User: The target is a bacterial valyl-tRNA synthetase tRNA-binding arm domain-containing protein, possibly just one domain of it: MPLRELAAELYRLTRKVEDLEKRLAALGSAPSPERTTLEAELFQAKKDRDHLRKVLEAKKEKPLV

The starting design is a 92-residue minibinder: GPEEDSSDALRNFLEVLEIIFDFIVDSARRNGLDADDAEEQFDEVTADLRDIALAEAAAAGDEEAVREIRRVNARDRRRVRNRIRRLRRRSR

This is the structural model for those sequences.
Amino acid sequence: MPLRELAAELYRLTRKVEDLEKRLAALGSAPSPERTTLEAELFQAKKDRDHLRKVLEAKKEKPLV
Amino acid sequence: GPEEDSSDALRNFLEVLEIIFDFIVDSARRNGLDADDAEEQFDEVTADLRDIALAEAAAAGDEEAVREIRRVNARDRRRVRNRIRRLRRRSR
Repeated sequence: MPLRELAAELYRLTRKVEDLEKRLAALGSAPSPERTTLEAELFQAKKDRDHLRKVLEAKKEKPLV
Repeated sequence: GPEEDSSDALRNFLEVLEIIFDFIVDSARRNGLDADDAEEQFDEVTADLRDIALAEAAAAGDEEAVREIRRVNARDRRRVRNRIRRLRRRSR
């Protein structure tokens, strides 16, 4: 994946994480199927974001190509 | 505490921009890119990220965020150039 696309995707994932955190906060603390779904989505979004950060770190050791 | 922030696009843009700034400077050091090449790569790499953030800030009606995204991107482009110029002087 080109670096330009990685940067754009990292932005999108960072925004997604923040949106999910806000939606969970607005939902309140009571257990519900909606809460469980948002928690799973947030976990996956954070995992994807952290993965892209690791990919970017690996690219630091190579020339931009 | 305060839970609402009208600058979500700006804040997230700044976060990613800093990561890309560090990346470009580190890459230019390792690969001997001159200041012009590093600046051009920074602009090229951040183009899509910037356009997405601008569109989102504009859609939210956050005129201040739109101006700030543009200003900081231009400033960091120049920061890349200046940092590489400084590194080249020290190595010589």

Where do they meet?

Reply: The binder's first two helices lie against a largely helical site. The target offers nonpolar surface at Leu3, Ala7, Leu10, Tyr11 and Leu56, charged side chains including Arg4, Arg15, Glu18, Lys22 and Lys60, and a loop at its C-terminal end. All structures and binding outcomes here are computed predictions, not measurements.

User: What does p.Phe23Ile do in the binder's first helix?

Reply: Phe23 nestles among target Leu3, Leu56, Lys59, Lys60 and Leu64. With isoleucine, predicted affinity is about the same, so the starting sequence remains the working design. Ile23 reaches only Leu56 and Lys60, which suggests that a smaller hydrophobic side chain can suffice.

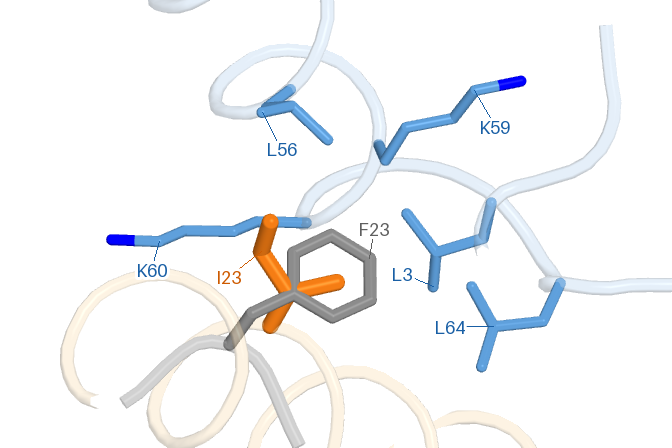
The substitution p.Phe23Ile, with the old side chain gray, the new one orange, and target Leu3, Leu56, Lys59, Lys60 and Leu64 blue. These views use one predicted model apiece and draw its polar contacts as dashes; the text follows the consensus of the predictions, so the two can differ.

User: And p.Val45Trp with p.Leu49Ile, in the second helix?

Reply: Val45 touches target Leu3, and Leu49 touches target Tyr11. The pair ranks far worse and is dropped. No reliable bound arrangement emerges, so the new contacts are unknown. Tryptophan may be too bulky here, but its effect cannot be separated from the isoleucine's.

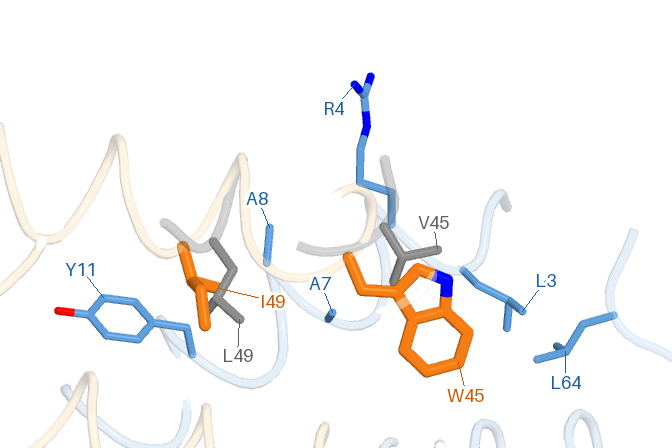
The substitutions p.Val45Trp and p.Leu49Ile with target Leu3, Ala7 and Tyr11.

User: How about p.Phe23Trp, p.Gln41Phe and p.Glu56Lys?

Reply: Phe23 and second-helix Gln41 both meet target Leu64. Farther along that helix, Glu56 hydrogen-bonds to target Tyr11 and forms a salt bridge with target Arg15. The result is a predicted loss. Trp23 and Phe41 contact target Leu3 but not Leu64, while Lys56 gives up the hydrogen bond and sets a positive charge beside Arg15. That repulsion plausibly contributes.

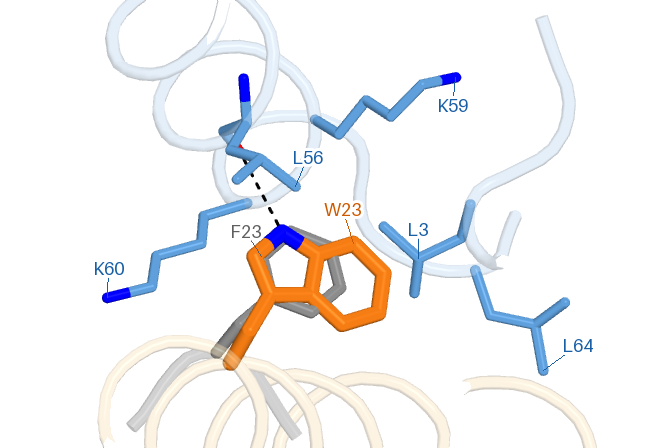
The substitution p.Phe23Trp with target Leu3, Leu56, Lys60 and Leu64.

User: What comes of p.Ala9Gln, p.Asp26Gln and p.Glu56Ile?

Reply: In the first helix, Ala9 grazes target Tyr11 and Arg15, the partners of binder Glu56, and Asp26 pairs with target Lys60. Predicted affinity is much lower. The Gln9 backbone hydrogen-bonds to Tyr11, but Gln26 and Ile56 merely rest against Lys60 and Arg15. Removing acids that face these basic residues is a likely cost.

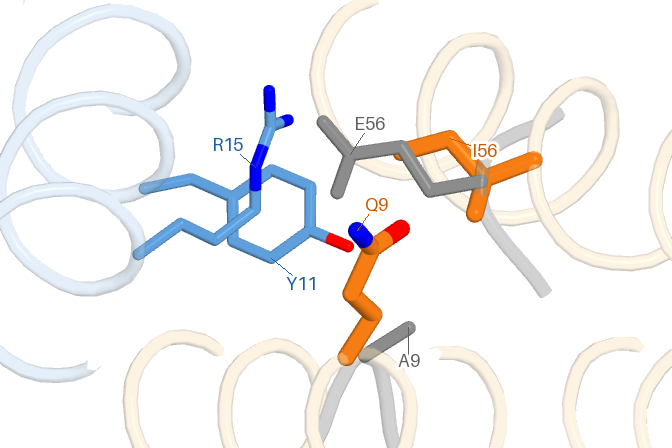
The substitutions p.Glu56Ile and p.Ala9Gln with target Tyr11 and Arg15.

User: What about p.Asp8Glu, p.Ile19Asn and p.Asp48Glu?

Reply: Asp8 pairs with target Lys22 but lies near the like-charged Glu18. Ile19 skims target Leu10, Arg53 and Leu56, and Asp48 pairs with target Arg4. This round ranks lower. Glu48 adds a salt bridge to target Arg12, yet Glu8 stays close to Glu18, polar Asn19 meets Leu56, and binder Asp26 loses its bridge to target Lys60. These drawbacks may outweigh the added pairing.

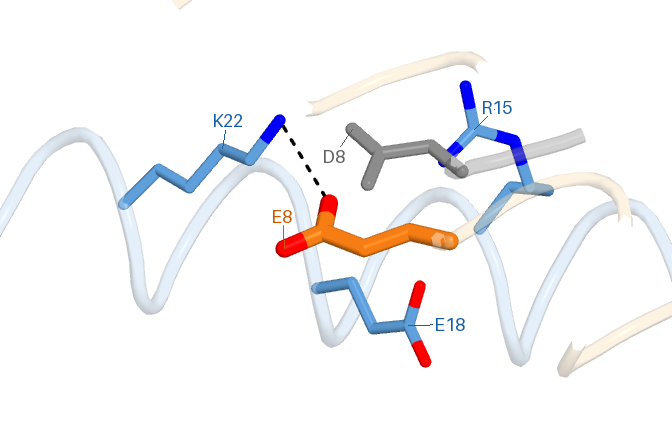
The substitution p.Asp8Glu with target Arg15, Glu18 and Lys22.

User: How do p.Asp8Ser and p.Glu56Asp fare?

Reply: Asp8 sits by target Glu18 and Lys22, while Glu56 engages target Tyr11 and Arg15. The calculation favors this pair, and both enter the working design. Ser8 hydrogen-bonds to Arg15 and Glu18, and the shorter Asp56 retains the hydrogen bond and salt bridge. Relief of repulsion with Glu18 could explain the gain, though neither substitution is tested alone.

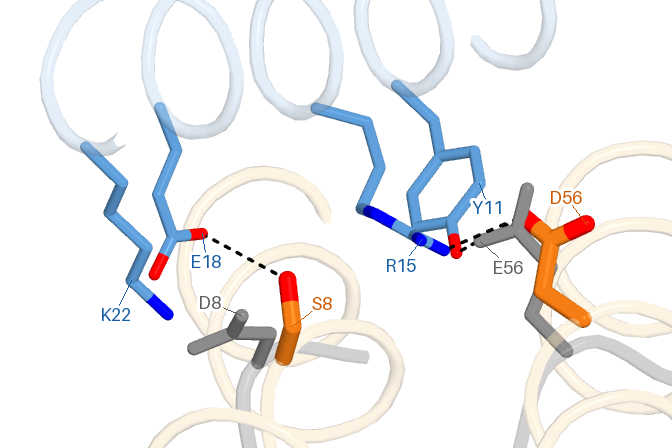
The substitutions p.Asp8Ser and p.Glu56Asp with target Tyr11, Arg15, Glu18 and Lys22.

User: What happens with p.Val16His, p.Phe23Tyr and p.Asp56Tyr?

Reply: Val16, midway along the first helix, lies against target Leu10 and Tyr11. Phe23 occupies the patch around target Leu56, and Asp56 holds target Tyr11 and Arg15. There is a large predicted loss. His16 gains a hydrogen bond to target Thr14, but Tyr23 misses target Leu64, Tyr56 lacks the aspartate's polar links, and binder Glu15 loses its bridge to target Arg53. Any of these changes could matter.

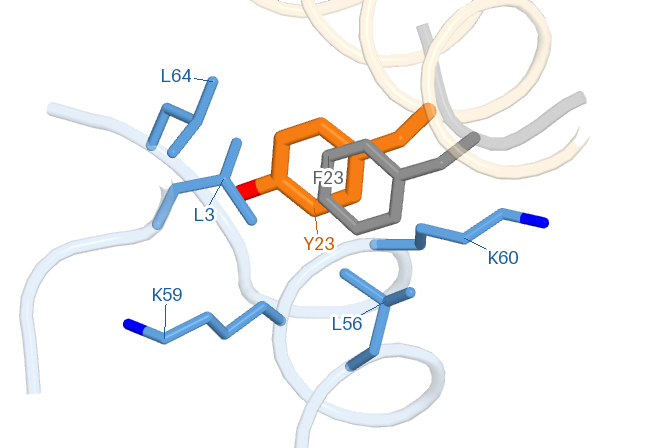
The substitution p.Phe23Tyr with target Leu3, Leu56, Lys60 and Leu64.

User: And p.Asn31His by itself?

Reply: Asn31, at the end of the first helix, touches Pro63 in the target's loop. Predicted affinity is higher, so histidine is carried forward. His31 contacts target Lys62 and Pro63 and hydrogen-bonds to the Lys60 backbone. Its ring probably suits this loop by combining a broader surface with a hydrogen-bonding nitrogen.

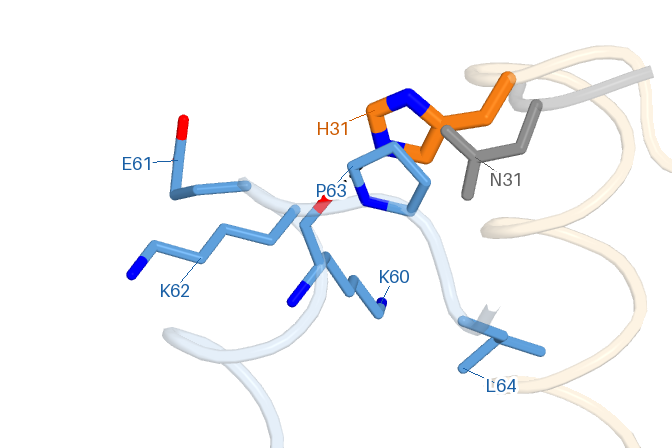
The substitution p.Asn31His with target Lys60, Lys62 and Pro63.

User: What does p.Val16Ala do?

Reply: Val16 rests on target Leu10 and Tyr11. Alanine ranks worse, and valine stays. Ala16 touches the same residues, so the contact partners alone do not explain the result. The smaller side chain presumably fills this hydrophobic space less well.

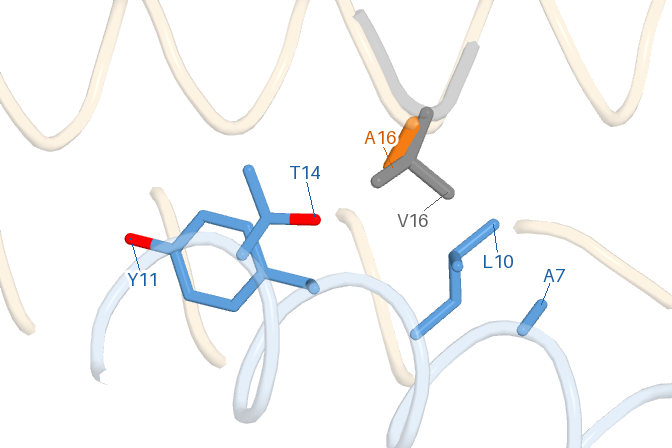
The substitution p.Val16Ala with target Ala7, Leu10, Tyr11 and Thr14.

User: How about p.Gln41Tyr, p.Glu44Tyr and p.Ala53Met, all in the second helix?

Reply: Gln41 meets target Leu64, the Glu44 backbone hydrogen-bonds to target Arg4, and Ala53 touches target Tyr11. The calculation disfavors the combination. The larger residues keep those neighbors, and Tyr41 adds target Leu3, but the Arg4 hydrogen bond disappears, as does the one from binder Asp56 to Tyr11. Extra bulk may disturb these polar contacts.

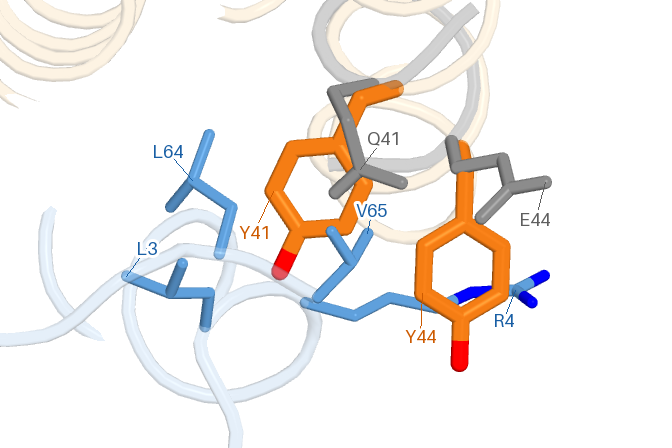
The substitutions p.Gln41Tyr and p.Glu44Tyr with target Leu3, Arg4, Leu64 and Val65.

User: What follows from p.Ala9Ile, p.Val45Ile and p.Leu49Ala?

Reply: Ala9 only brushes target Tyr11 and Arg15, Val45 meets target Leu3, and Leu49 lies against target Ala7 and Tyr11. This round brings a predicted gain, and all three join the working design. Ile9 leans on Arg15, Ile45 keeps Leu3, and Ala49 makes little contact. Binder Phe13 now reaches Tyr11 and binder Arg30 pairs with target Glu57, although binder Glu15 and Asp56 lose their salt bridges. Redistributing bulk may improve the fit, but no single substitution can take the credit.

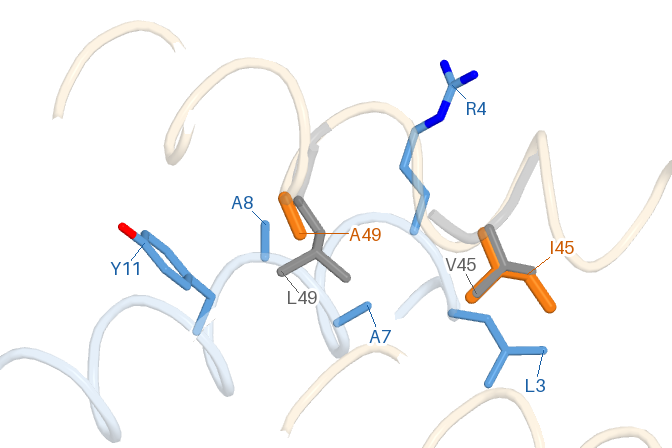
The substitutions p.Val45Ile and p.Leu49Ala with target Leu3, Ala7, Ala8 and Tyr11.

User: And p.Ile20Gln, p.Asp26Ser and p.Arg30Asp?

Reply: Along the first helix, Ile20 covers target Ala7, Asp26 pairs with target Lys60, and Arg30 bridges to target Glu57 and Glu61. The variant ranks lower. Gln20 still meets Ala7, Ser26 touches Lys60 without a charge to offer, and Asp30 has no lasting contact. Lost salt bridges and a polar amide on nonpolar surface are both plausible causes.

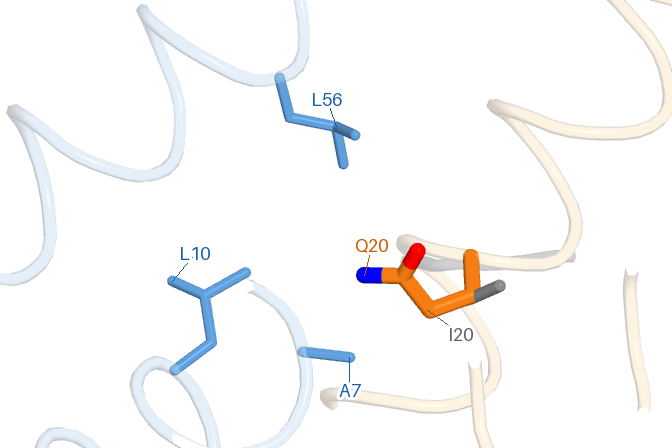
The substitution p.Ile20Gln with target Ala7, Leu10 and Leu56.

User: What about p.Asn12Phe, p.Phe23Tyr and p.Ile45Pro?

Reply: Asn12 fits against target Tyr11, Thr14 and Arg15, hydrogen-bonding to the arginine, while Phe23 and Ile45 share target Leu3. Predicted affinity is far lower. The binder cannot be placed with confidence, leaving no contacts to interpret. Proline may disrupt the second helix, and phenylalanine may crowd the space that asparagine occupies.

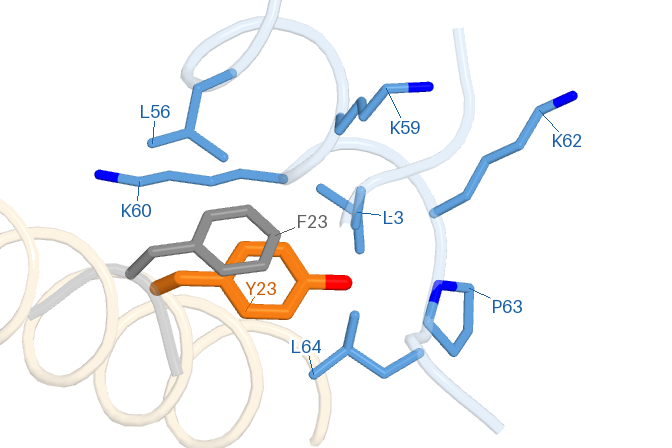
The substitution p.Phe23Tyr, overlaid on the working design's pose, with target Leu3, Leu56, Lys60 and Leu64.

User: How do p.Asn12His, p.Val16Phe and p.Leu33Gln compare?

Reply: Asn12 hydrogen-bonds to target Arg15, Val16 contacts target Ala7, Leu10 and Tyr11, and Leu33, in a binder loop, touches target Val65. The calculation strongly disfavors this set. His12 bonds to target Glu18 instead, Phe16 loses Leu10, and Gln33 scarcely reaches the target. Binder Ile9 and Ile20 also lose contacts, suggesting that the larger rings shift the first helix.

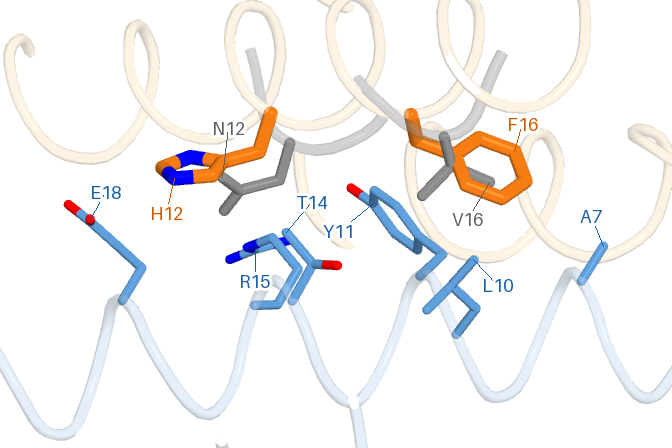
The substitutions p.Asn12His and p.Val16Phe with target Leu10, Tyr11, Arg15 and Glu18.

User: What is the effect of p.Phe13Trp, p.Val16Gln and p.His31Leu?

Reply: Phe13 and Val16 both meet target Tyr11, and His31 holds the target's Lys60 backbone and adjoining loop. The variant ranks much worse. Trp13 keeps Tyr11, and Gln16 hydrogen-bonds to the backbone of target Ala7 but leaves target Leu10. Leu31 finds no stable partner. Poorer hydrophobic packing and release of the loop may both contribute.

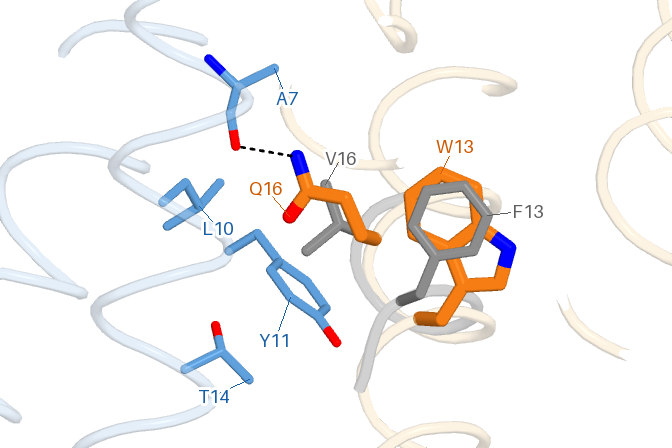
The substitutions p.Val16Gln and p.Phe13Trp with target Ala7, Leu10, Tyr11 and Thr14.

User: And p.Ser8Ala, p.Glu15Tyr and p.Ile19Met?

Reply: In the working design, Ser8 hydrogen-bonds to target Arg15 and Lys22, Glu15 grazes target Thr14, and Ile19 contacts target Arg53. The ranking is essentially unchanged, so these are not adopted. Ala8 forfeits the hydrogen bonds, while Tyr15 settles against Thr14 and Met19 adds target Leu10. New packing may offset the lost polar contacts.

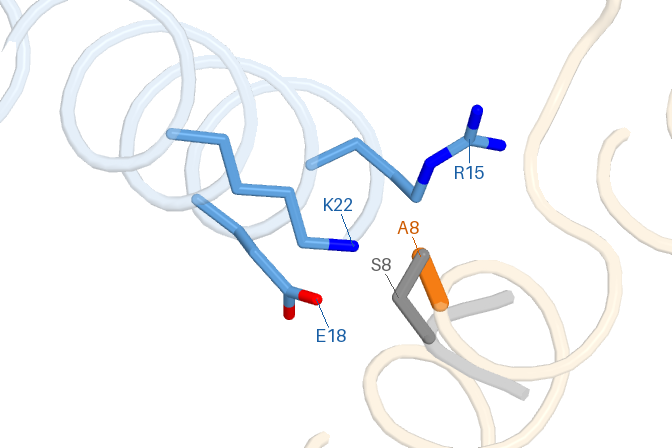
The substitution p.Ser8Ala with target Arg15, Glu18 and Lys22.

User: What about p.Phe13Tyr, p.Val16Leu and p.His31Met?

Reply: Phe13 and Val16 flank target Tyr11, while His31 engages target Lys60, Lys62 and Pro63. The outcome is a predicted loss, and the working design stands. Tyr13 hardly touches Tyr11, Leu16 keeps only target Ala7 and Leu10, and Met31 retains just Pro63. Looser packing around Tyr11 and the missing backbone hydrogen bond are possible reasons.

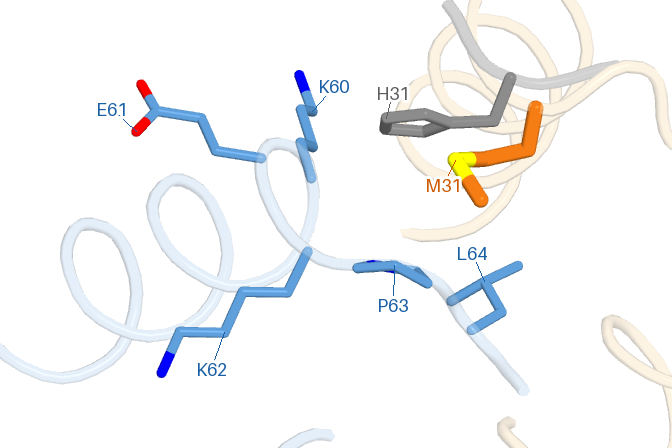
The substitution p.His31Met with target Lys60, Lys62 and Pro63.

User: Which design ranks highest overall?

Reply: The one carrying p.Asp8Ser, p.Ala9Ile, p.Asn31His, p.Val45Ile, p.Leu49Ala and p.Glu56Asp. It ranks far better than the start and has a confidently predicted interface. Its sequence is: GPEEDSSSILRNFLEVLEIIFDFIVDSARRHGLDADDAEEQFDEITADARDIALADAAAAGDEEAVREIRRVNARDRRRVRNRIRRLRRRSR

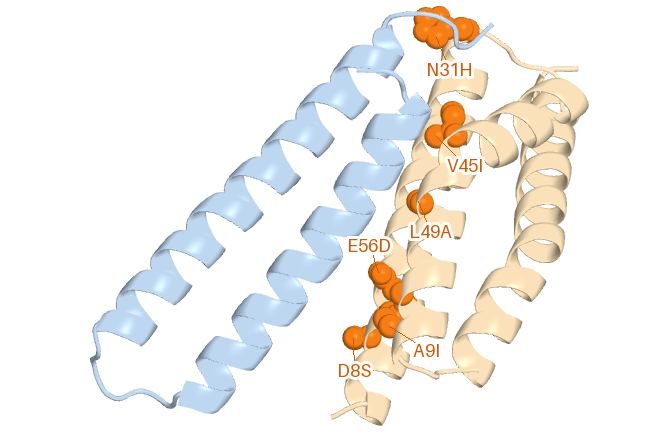
The whole final complex, with the target pale blue, the binder pale orange and side chains that differ from the start as orange spheres.

User: What does this target want from a binder?

Reply: The predictions favor closely fitted hydrophobic side chains over target Leu3, Ala7, Leu10, Tyr11 and Leu56, supplied by binder Phe13, Val16, Ile20, Phe23 and Ile45. Valine is preferred at binder position 16: alanine alone ranks lower, and larger or polar residues appear only in losing combinations. Position 23 tolerates isoleucine, and binder Ile9, Ile45 and Ala49 are favored as a group.

Around that center, the calculation favors matched polar groups. The clearest case is binder His31 against the target's loop. Evidence from combined substitutions supports a small neutral residue at binder position 8, asparagine at 12, acids at 26 and 56 facing target Lys60 and Tyr11, and arginine at 30 facing target Glu57 and Glu61.

With the same caution about combinations, the predictions argue against tryptophan or proline at binder position 45, rings at 12 or 16, and charge reversals at 30 or 56. Added bulk or an extra salt bridge does not reliably raise predicted affinity when existing contacts are lost along the way.